Interviewer: The target is a DUF1659 domain-containing protein from Enterococcus.

Target sequence: MIQKLSTKLQVQLSVPGVEKLKKITFSNVVDNPEEAEIIKLGEIMTELDQDDTLLDGVIITSQSRVTKN

Starting minibinder: NNLTPEEKAADAIAVQELGKEILEGLKEIAPKIAENREKFDEIAEKFENKMLAKMKARLKSPKLVRELKGLAAIGALLLYRLGVNPEEVQ

Structure prediction before any mutation:
């Protein structure tokens, strides 16, 4: 049996002329989050940042547990 | 549109500050929404009213108030739909 334990999102924002990305992490995300909603969250974060950042992407990290049951 | 250049410059600075406050507010309510999904409307309304009061106190442009209010509302709704909590930052 495979049991999904957790999902996290890391929103990555780029700053023009700077190689290092700004990163904002969200935890406790629902199972199988929809791509459109993930992208919209990233877009909102970008607009709120107001530092001429651009949405580079979002990393999704999931943890699962496998048992004999 | 009917603002002086000085008022527009002040609004631009205030928008940057308000954007950061909205982001921090979203981080604060995210765990409350995730843990109390049935109370989303109450939690979101309190947050949005608090931010709206700050927007009206600091911005001259009604358009910017409406735009930031919209971003705060959409942000809260996405936290509900995704069930997200930002990780705590020391």
């Amino acid at each position: 049996m495979i049991q999904k334990l957790s999902t996290k999102l890391q929103v990555q924002l780029s700053v023009p002329g700077v190689e290092k990305l700004k990163k904002i992490t969200f935890s406790n995300v629902v199972d199988n989050p929809e791509e459109a909603e993930i992208i919209k969250l990233g877009e909102i974060m970008t607009e709120l940042d107001q530092d001429d950042t651009l949405l580079d992407g979002v990393i999704i990290t999931s943890q699962s547990r496998v048992t004999k049951n | 549109n009917n603002l002086t250049p000085e008022e527009k410059a002040a609004d631009a600075i205030a928008v940057q500050e308000l954007g950061k406050e909205i982001l921090e507010g979203l981080k604060e309510i995210a765990p409350k929404i995730a843990e109390n999904r049935e109370k989303f409307d109450e939690i979101a309304e309190k947050f949005e009213n608090k931010m709206l009061a700050k927007m009206k106190a600091r911005l001259k442009s009604p358009k910017l108030v409406r735009e930031l209010k919209g971003l705060a509302a959409i942000g809260a709704l996405l936290l509900y739909r995704l069930g997200v909590n930002p990780e705590e930052v020391q």

Designer: All the structures and effects on binding here are computed predictions, not measurements.

Interviewer: Does methionine in place of Leu78, in the binder's third helix, do anything to binding?

Designer: Not really; it's predicted to be neutral. Both side chains lie against the target's Glu37, Lys40 and Leu41. Methionine is flexible and close to leucine in size, so it presumably fills the same space. The starting design remains the baseline, our best so far.

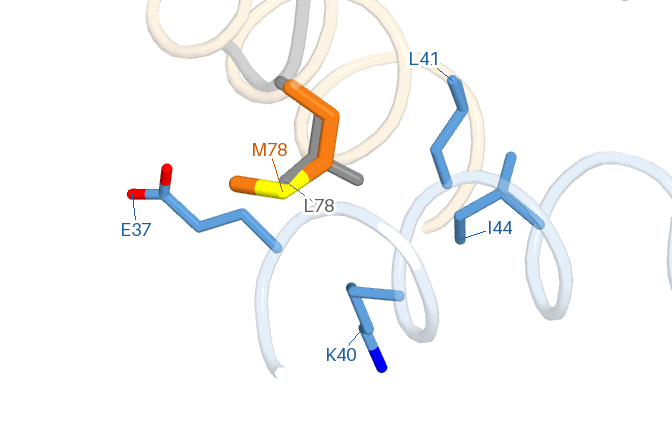
Methionine (orange) in place of binder Leu78 (gray), with target Glu37, Lys40, Leu41 and Ile44 in blue. These views use one predicted model apiece and draw its polar contacts as dashes; the text goes by what most predictions agree on, which may be fewer bonds.

Interviewer: Would glutamine in place of Ile22, in the binder's first helix, be worth keeping?

Designer: No, predicted binding declines sharply. Isoleucine rests against the target's Leu48, whereas the glutamine variant can't be placed on the target reliably. A polar amide is probably a poor substitute at that hydrophobic contact.

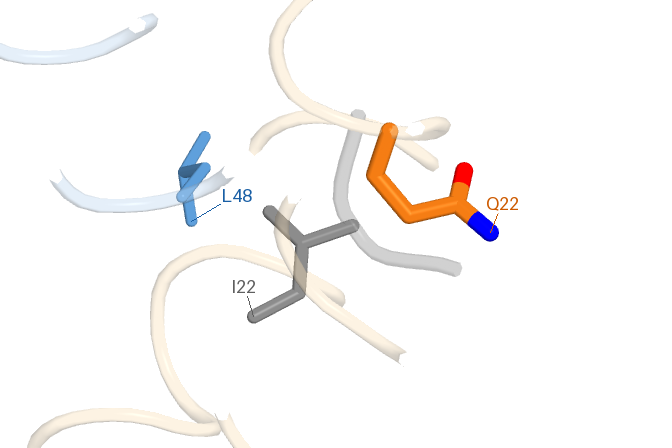
Glutamine in place of binder Ile22, overlaid on the baseline's pose beside target Leu48.

Interviewer: Is glutamate in place of Leu26, together with glutamine in place of Ile74, an upgrade for the binder?

Designer: No, it's a large predicted downgrade. In the baseline, first-helix Leu26 grazes the target's Leu48, and third-helix Ile74 meets the target's Ile44. With both made polar, no dependable bound arrangement emerges. Lost hydrophobic packing is a plausible cause, but this step can't divide the blame between the mutations.

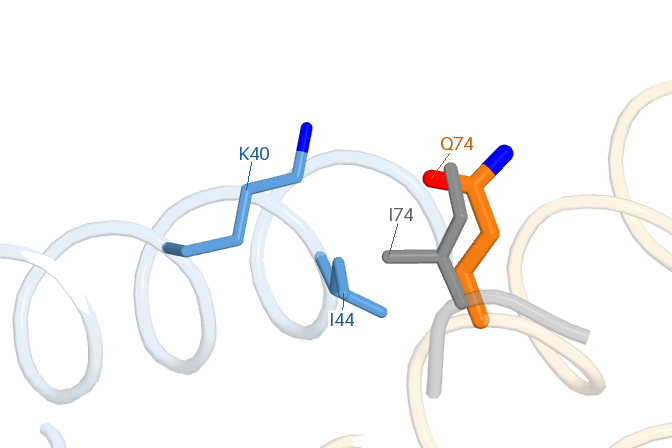
Glutamine in place of binder Ile74, with target Lys40 and Ile44.

Interviewer: Does serine in place of Gln16, in the binder's first helix, affect binding at all?

Designer: Not really, the prediction is neutral. Glutamine touches the target's Gln50, while the shorter serine has no lasting contact. That interaction appears dispensable, though with nothing gained, Gln16 stays.

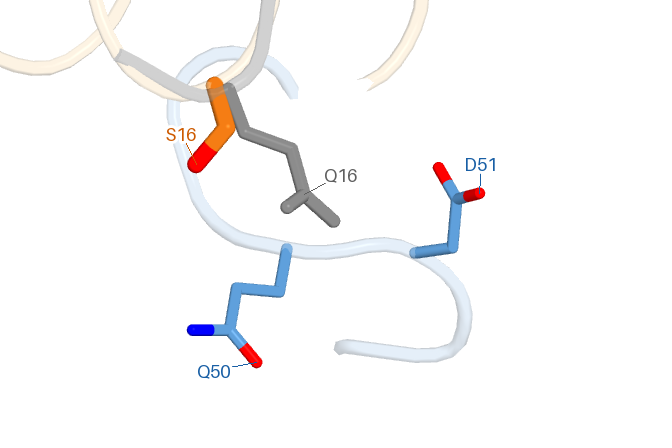
Serine in place of binder Gln16, with target Gln50 and Asp51.

Interviewer: If the binder took tryptophan in place of Leu78, would that be worth keeping?

Designer: No, binding is expected to decline. Leucine fits against Glu37, Lys40 and Leu41 on the target's helix, but the tryptophan variant has no trustworthy pose. Since methionine is tolerated, I suspect the rigid double ring is too bulky for that space.

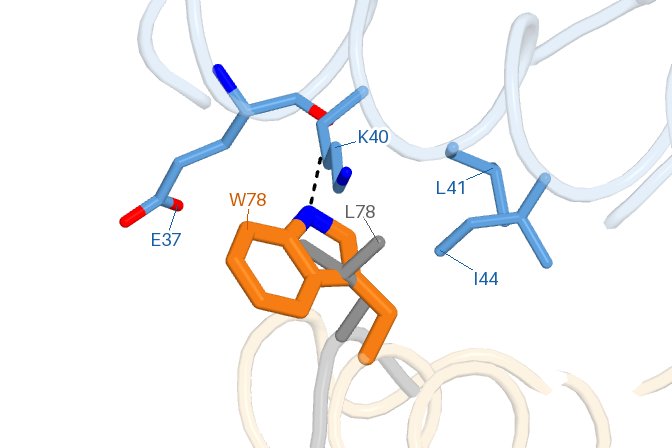
Tryptophan in place of binder Leu78, with target Glu37, Lys40, Leu41 and Ile44.

Interviewer: Is glutamate in place of Arg81, in the binder's third helix, an upgrade over the baseline?

Designer: No, it's a predicted downgrade. Arginine lies against the target's Glu37 and forms a salt bridge with it. After the mutation, the binder's placement is uncertain. Reversing the charge likely turns an attraction into a repulsion, and Arg81 stays.

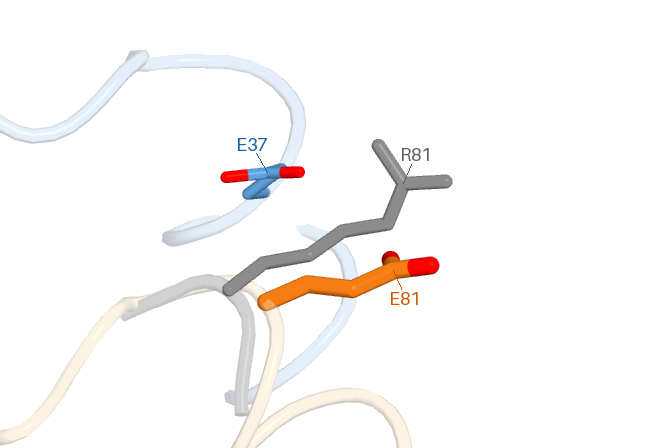
Glutamate in place of binder Arg81, with target Glu37.

Interviewer: Does valine in place of Leu71, in that same binder helix, do anything?

Designer: Not really; modelled binding is about the same. Valine keeps leucine's contacts with the target's Glu47 and Leu48 and also touches Ile44. A smaller hydrophobic side chain seems sufficient here, but the added contact brings no advantage, so Leu71 remains.

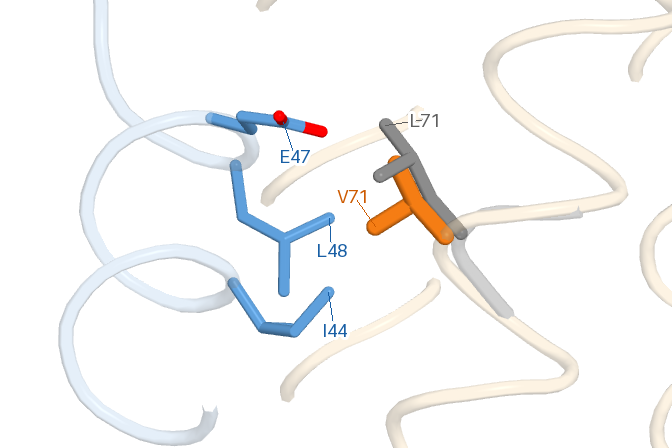
Valine in place of binder Leu71, with target Ile44, Glu47 and Leu48.

Interviewer: Would phenylalanine in place of the binder's Leu78 be worth adopting?

Designer: No, computed binding declines. Leucine's fit against the target's Glu37, Lys40 and Leu41 gives way to a complex that can't be modelled with confidence. With both aromatics faring worse and methionine holding level, the site seems to suit a medium-sized side chain without a ring.

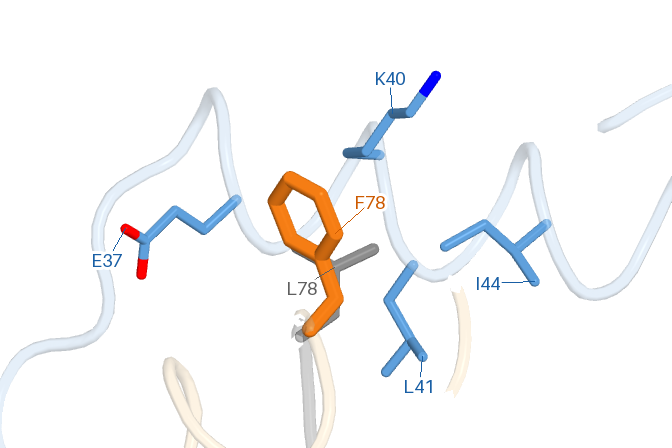
Phenylalanine in place of binder Leu78, with target Glu37, Lys40, Leu41 and Ile44.

Interviewer: Is aspartate in place of Gly19, in the binder's first helix, an upgrade?

Designer: No, it's predicted to be a sideways move. Glycine only brushes the target's Leu48. Aspartate makes fuller contact with it, and the binder's Leu71 picks up the target's Ile44. Putting a carboxylate beside a hydrophobic residue may offset the extra packing. The baseline is unchanged.

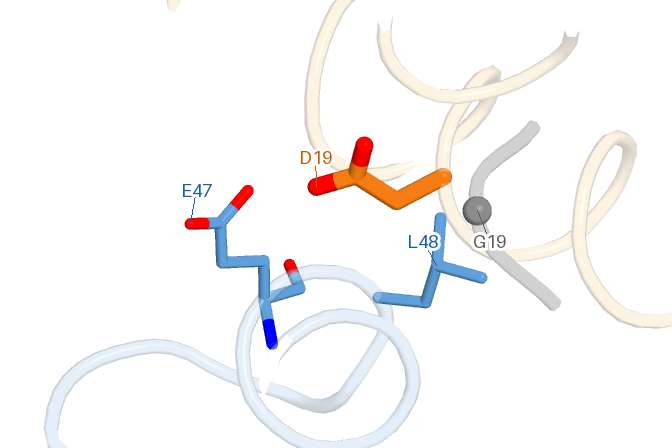
Aspartate in place of binder Gly19, with target Glu47 and Leu48.

Interviewer: Does aspartate in place of Asn85, in the binder's strand, do anything to binding?

Designer: Yes, it's predicted to strengthen it. Aspartate preserves the backbone hydrogen bonding with the target's Ser27, and also sits against the target's Asn28 and hydrogen-bonds to it. Farther along, the binder's Val89 gains contact with the target's Ile24. A carboxylate is a good hydrogen-bond acceptor, which may help seat the strand. Asp85 joins the baseline.

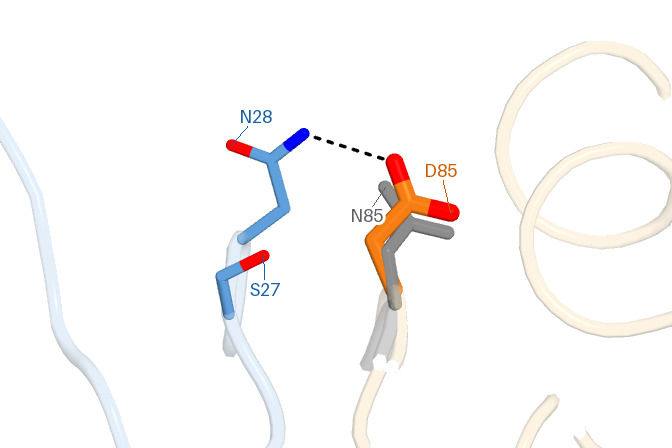
Aspartate in place of binder Asn85, with target Ser27 and Asn28.

Interviewer: Would lysine in place of the binder's Gly19 be worth keeping?

Designer: Yes, predicted binding improves. Where glycine hardly reaches the target's Leu48, lysine lies against it and hydrogen-bonds to the backbone of the target's Glu47. Its long hydrocarbon stem and hydrogen-bond-donating tip probably suit this spot, and aspartate offers neither. Lys19 is carried forward with Asp85.

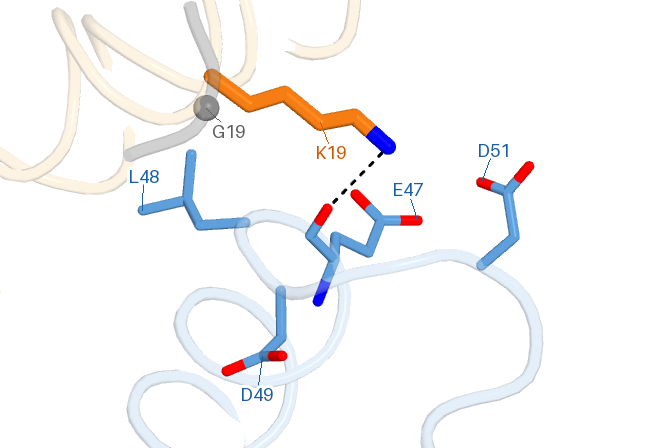
Lysine in place of binder Gly19, with target Glu47, Leu48, Asp49 and Asp51.

Interviewer: In the binder's strand, is lysine in place of Pro86, plus isoleucine in place of Glu87, an upgrade?

Designer: Yes, a large predicted upgrade, and both enter the baseline. Proline touches the target's Phe26, while lysine instead rests against the target's Ser27 and pairs with its backbone. Glu87 has a salt bridge to the target's Lys8, a backbone bond to Thr25, and packing and a hydrogen bond with Ser27. Isoleucine trades these for contact with Phe26.

The neighbours adjust too. The binder's Glu88 takes over the backbone pairing with target Thr25, binder Gly83 hydrogen-bonds to target Asn28, and binder Leu82 exchanges contact with target Glu37 for Val29.

Proline lacks a backbone amide hydrogen, so replacing it may allow better strand pairing, while isoleucine favours strands and suits an aromatic neighbour. The mutations come together, so neither gets the credit alone.

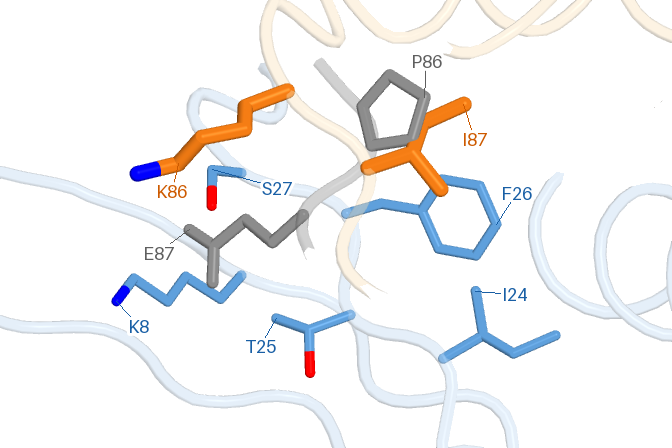
Lysine in place of binder Pro86 and isoleucine in place of Glu87, with target Lys8 and Ile24 through Ser27.

Interviewer: Does arginine in place of the binder's Lys19 change binding?

Designer: Not really, it's neutral in the prediction. Arginine keeps the bond to the target's Glu47 backbone and the contact with Leu48, adding a hydrogen bond to the backbone of Asp49 and a salt bridge with Asp51. However, packing against Glu47 goes, as does binder Gln16's hydrogen bond to Asp51. The gains and losses may cancel, and Lys19 stays.

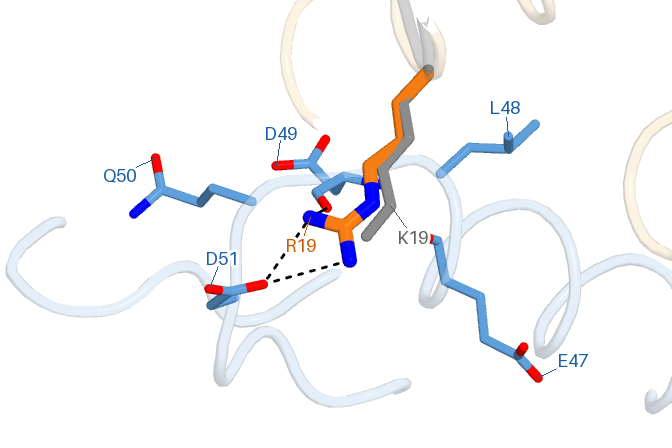
Arginine in place of binder Lys19, with target Glu47 through Asp51.

Interviewer: Would glycine in place of Asp41, in the binder's second helix, be worth keeping?

Designer: Not especially; expected binding barely changes. Neither residue has a persistent contact with the target. Glycine can loosen a helix, but no binding cost is apparent in this prediction. The baseline keeps Asp41.

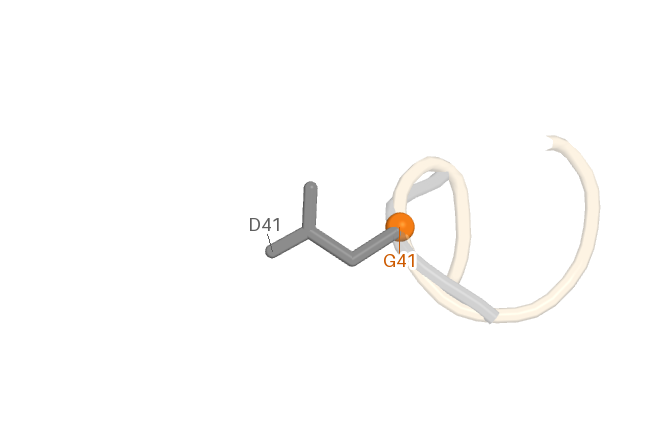
Glycine in place of binder Asp41, with no target residue near enough to show.

Interviewer: Is glutamate in place of the binder's Ile74 an upgrade?

Designer: No, it's modelled as a sideways move. Isoleucine leans on the target's Lys40 and Ile44. Glutamate instead forms a salt bridge with Lys40, while the binder's Leu71 gains contact with Ile44. The charge pairing and the neighbour's help plausibly make up for the lost packing. Ile74 remains.

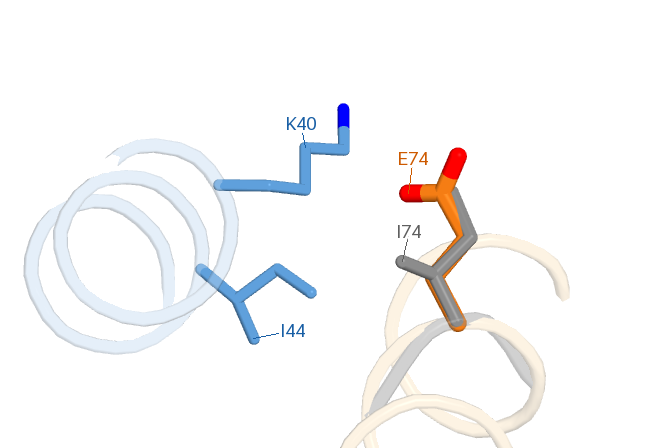
Glutamate in place of binder Ile74, with target Lys40 and Ile44.

Interviewer: Does valine in place of the binder's Leu71, combined with histidine in place of its Gly83, do anything?

Designer: Not really, the pair is predicted to be neutral. Valine again adds the target's Ile44 to its Glu47 and Leu48 contacts. Histidine, in the loop before the binder's strand, keeps glycine's backbone hydrogen bond to target Asn28 and also touches Val30. Binder Lys19 gains a salt bridge with target Asp51. The contacts don't explain the lack of benefit, and neither mutation is kept.

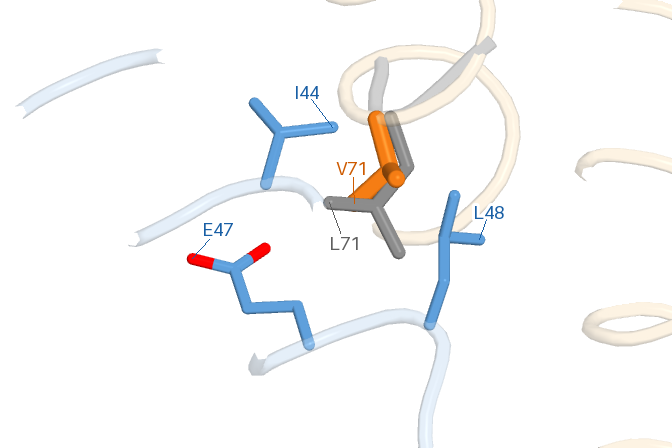
Valine in place of binder Leu71, with target Ile44, Glu47 and Leu48.

Interviewer: If the binder's strand had tyrosine in place of Glu88, would that be worth keeping?

Designer: Not especially; computed binding hardly moves. Both residues pair with the target's Thr25 backbone to backbone, which is probably why such different side chains serve equally well. Glu88 stays.

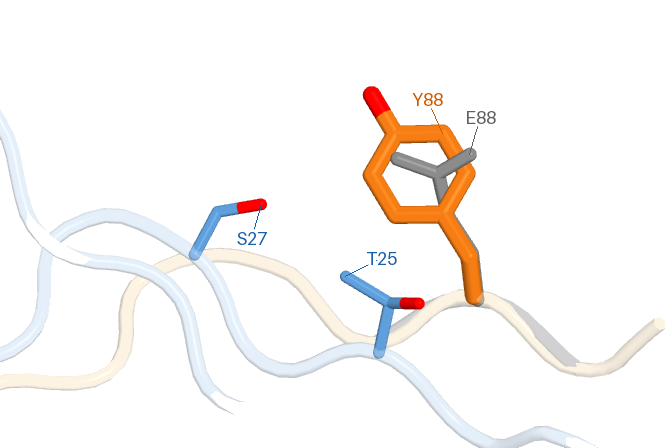
Tyrosine in place of binder Glu88, with target Thr25 and Ser27.

Interviewer: Is serine in place of Thr4, in the binder's opening loop, an upgrade?

Designer: No, the prediction is a sideways move. Neither residue holds a contact with the target. Elsewhere, binder Gln16 loses its hydrogen bond to target Asp51, and binder Lys19 its packing against target Glu47, which suggests those interactions are marginal. Thr4 is retained.

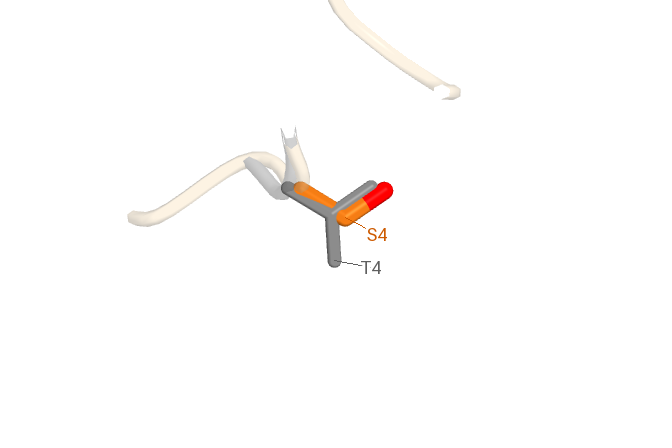
Serine in place of binder Thr4, with no target residue near enough to show.

Interviewer: Does threonine in place of the binder's Ile74, along with isoleucine in place of its Val84, affect binding?

Designer: Not really; this step is neutral as modelled. Threonine maintains the contacts with the target's Lys40 and Ile44. In the loop, isoleucine meets the target's Phe26 as valine does, while the binder's Leu79 loses touch with that ring. Both replacements are beta-branched like the originals, which may preserve the overall fit. Neither is adopted.

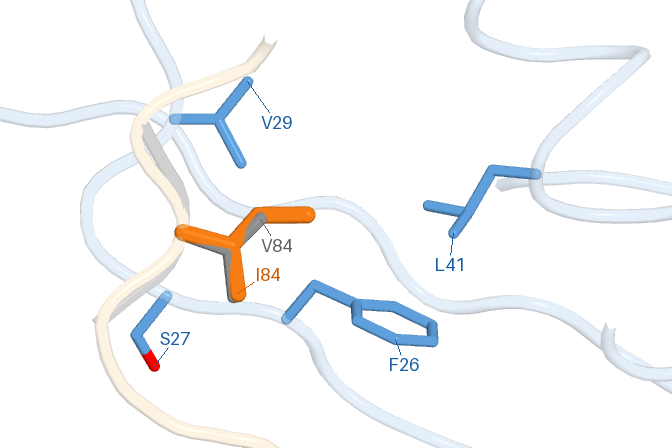
Isoleucine in place of binder Val84, with target Phe26, Ser27, Val29 and Leu41.

Interviewer: Which design comes out best overall?

Designer: The one with lysine in place of Gly19, aspartate in place of Asn85, lysine in place of Pro86 and isoleucine in place of Glu87. It is predicted to bind far better than the start, and its interface is modelled with confidence.

Its sequence: NNLTPEEKAADAIAVQELKKEILEGLKEIAPKIAENREKFDEIAEKFENKMLAKMKARLKSPKLVRELKGLAAIGALLLYRLGVDKIEVQ

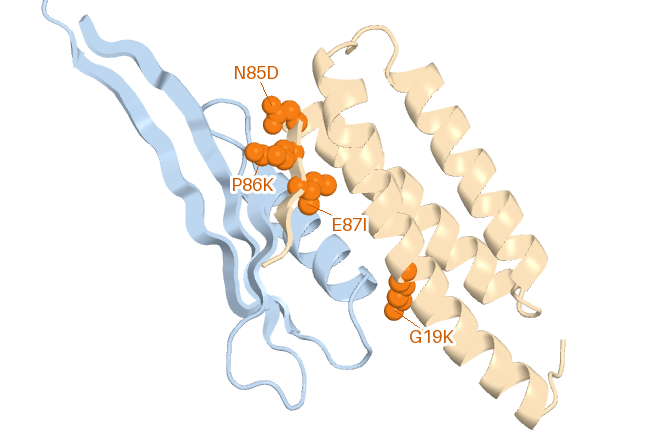
The whole final complex, with the target pale blue, the binder pale orange and side chains that differ from the start as orange spheres.

Interviewer: So what does this target want from a binder?

Designer: The predictions favour a binder that covers the target's helix from Glu37 to Leu48 and pairs with its strand from Lys23 to Ser27.

Against the helix, they favour hydrophobic Ile22 facing the target's Leu48, a long hydrogen-bond donor such as lysine or arginine at binder position 19, leucine or methionine at 78, and positive Arg81 opposite the target's Glu37. Binder position 71 accepts leucine or valine. In the improved baseline, position 74 tolerates glutamate, which pairs with the target's Lys40.

Along the strand, they favour backbone hydrogen bonding, with the binder's Asp85 beside the target's Asn28, and Lys86 and Ile87 together. The binder's hydrophobic Leu79, Val84 and Ile87 gather around the target's Phe26. Binder Leu82 meets target Val29 and Leu41, and binder Val89 meets target Ile24.

They argue against aromatic rings at binder position 78, a negative charge at 81, glutamine at 22, and making 26 and 74 polar together. Proline in the pairing strand is probably best avoided too, though its effect is never isolated. Extra contacts alone are a poor guide, since several mutations add them and leave predicted binding about the same.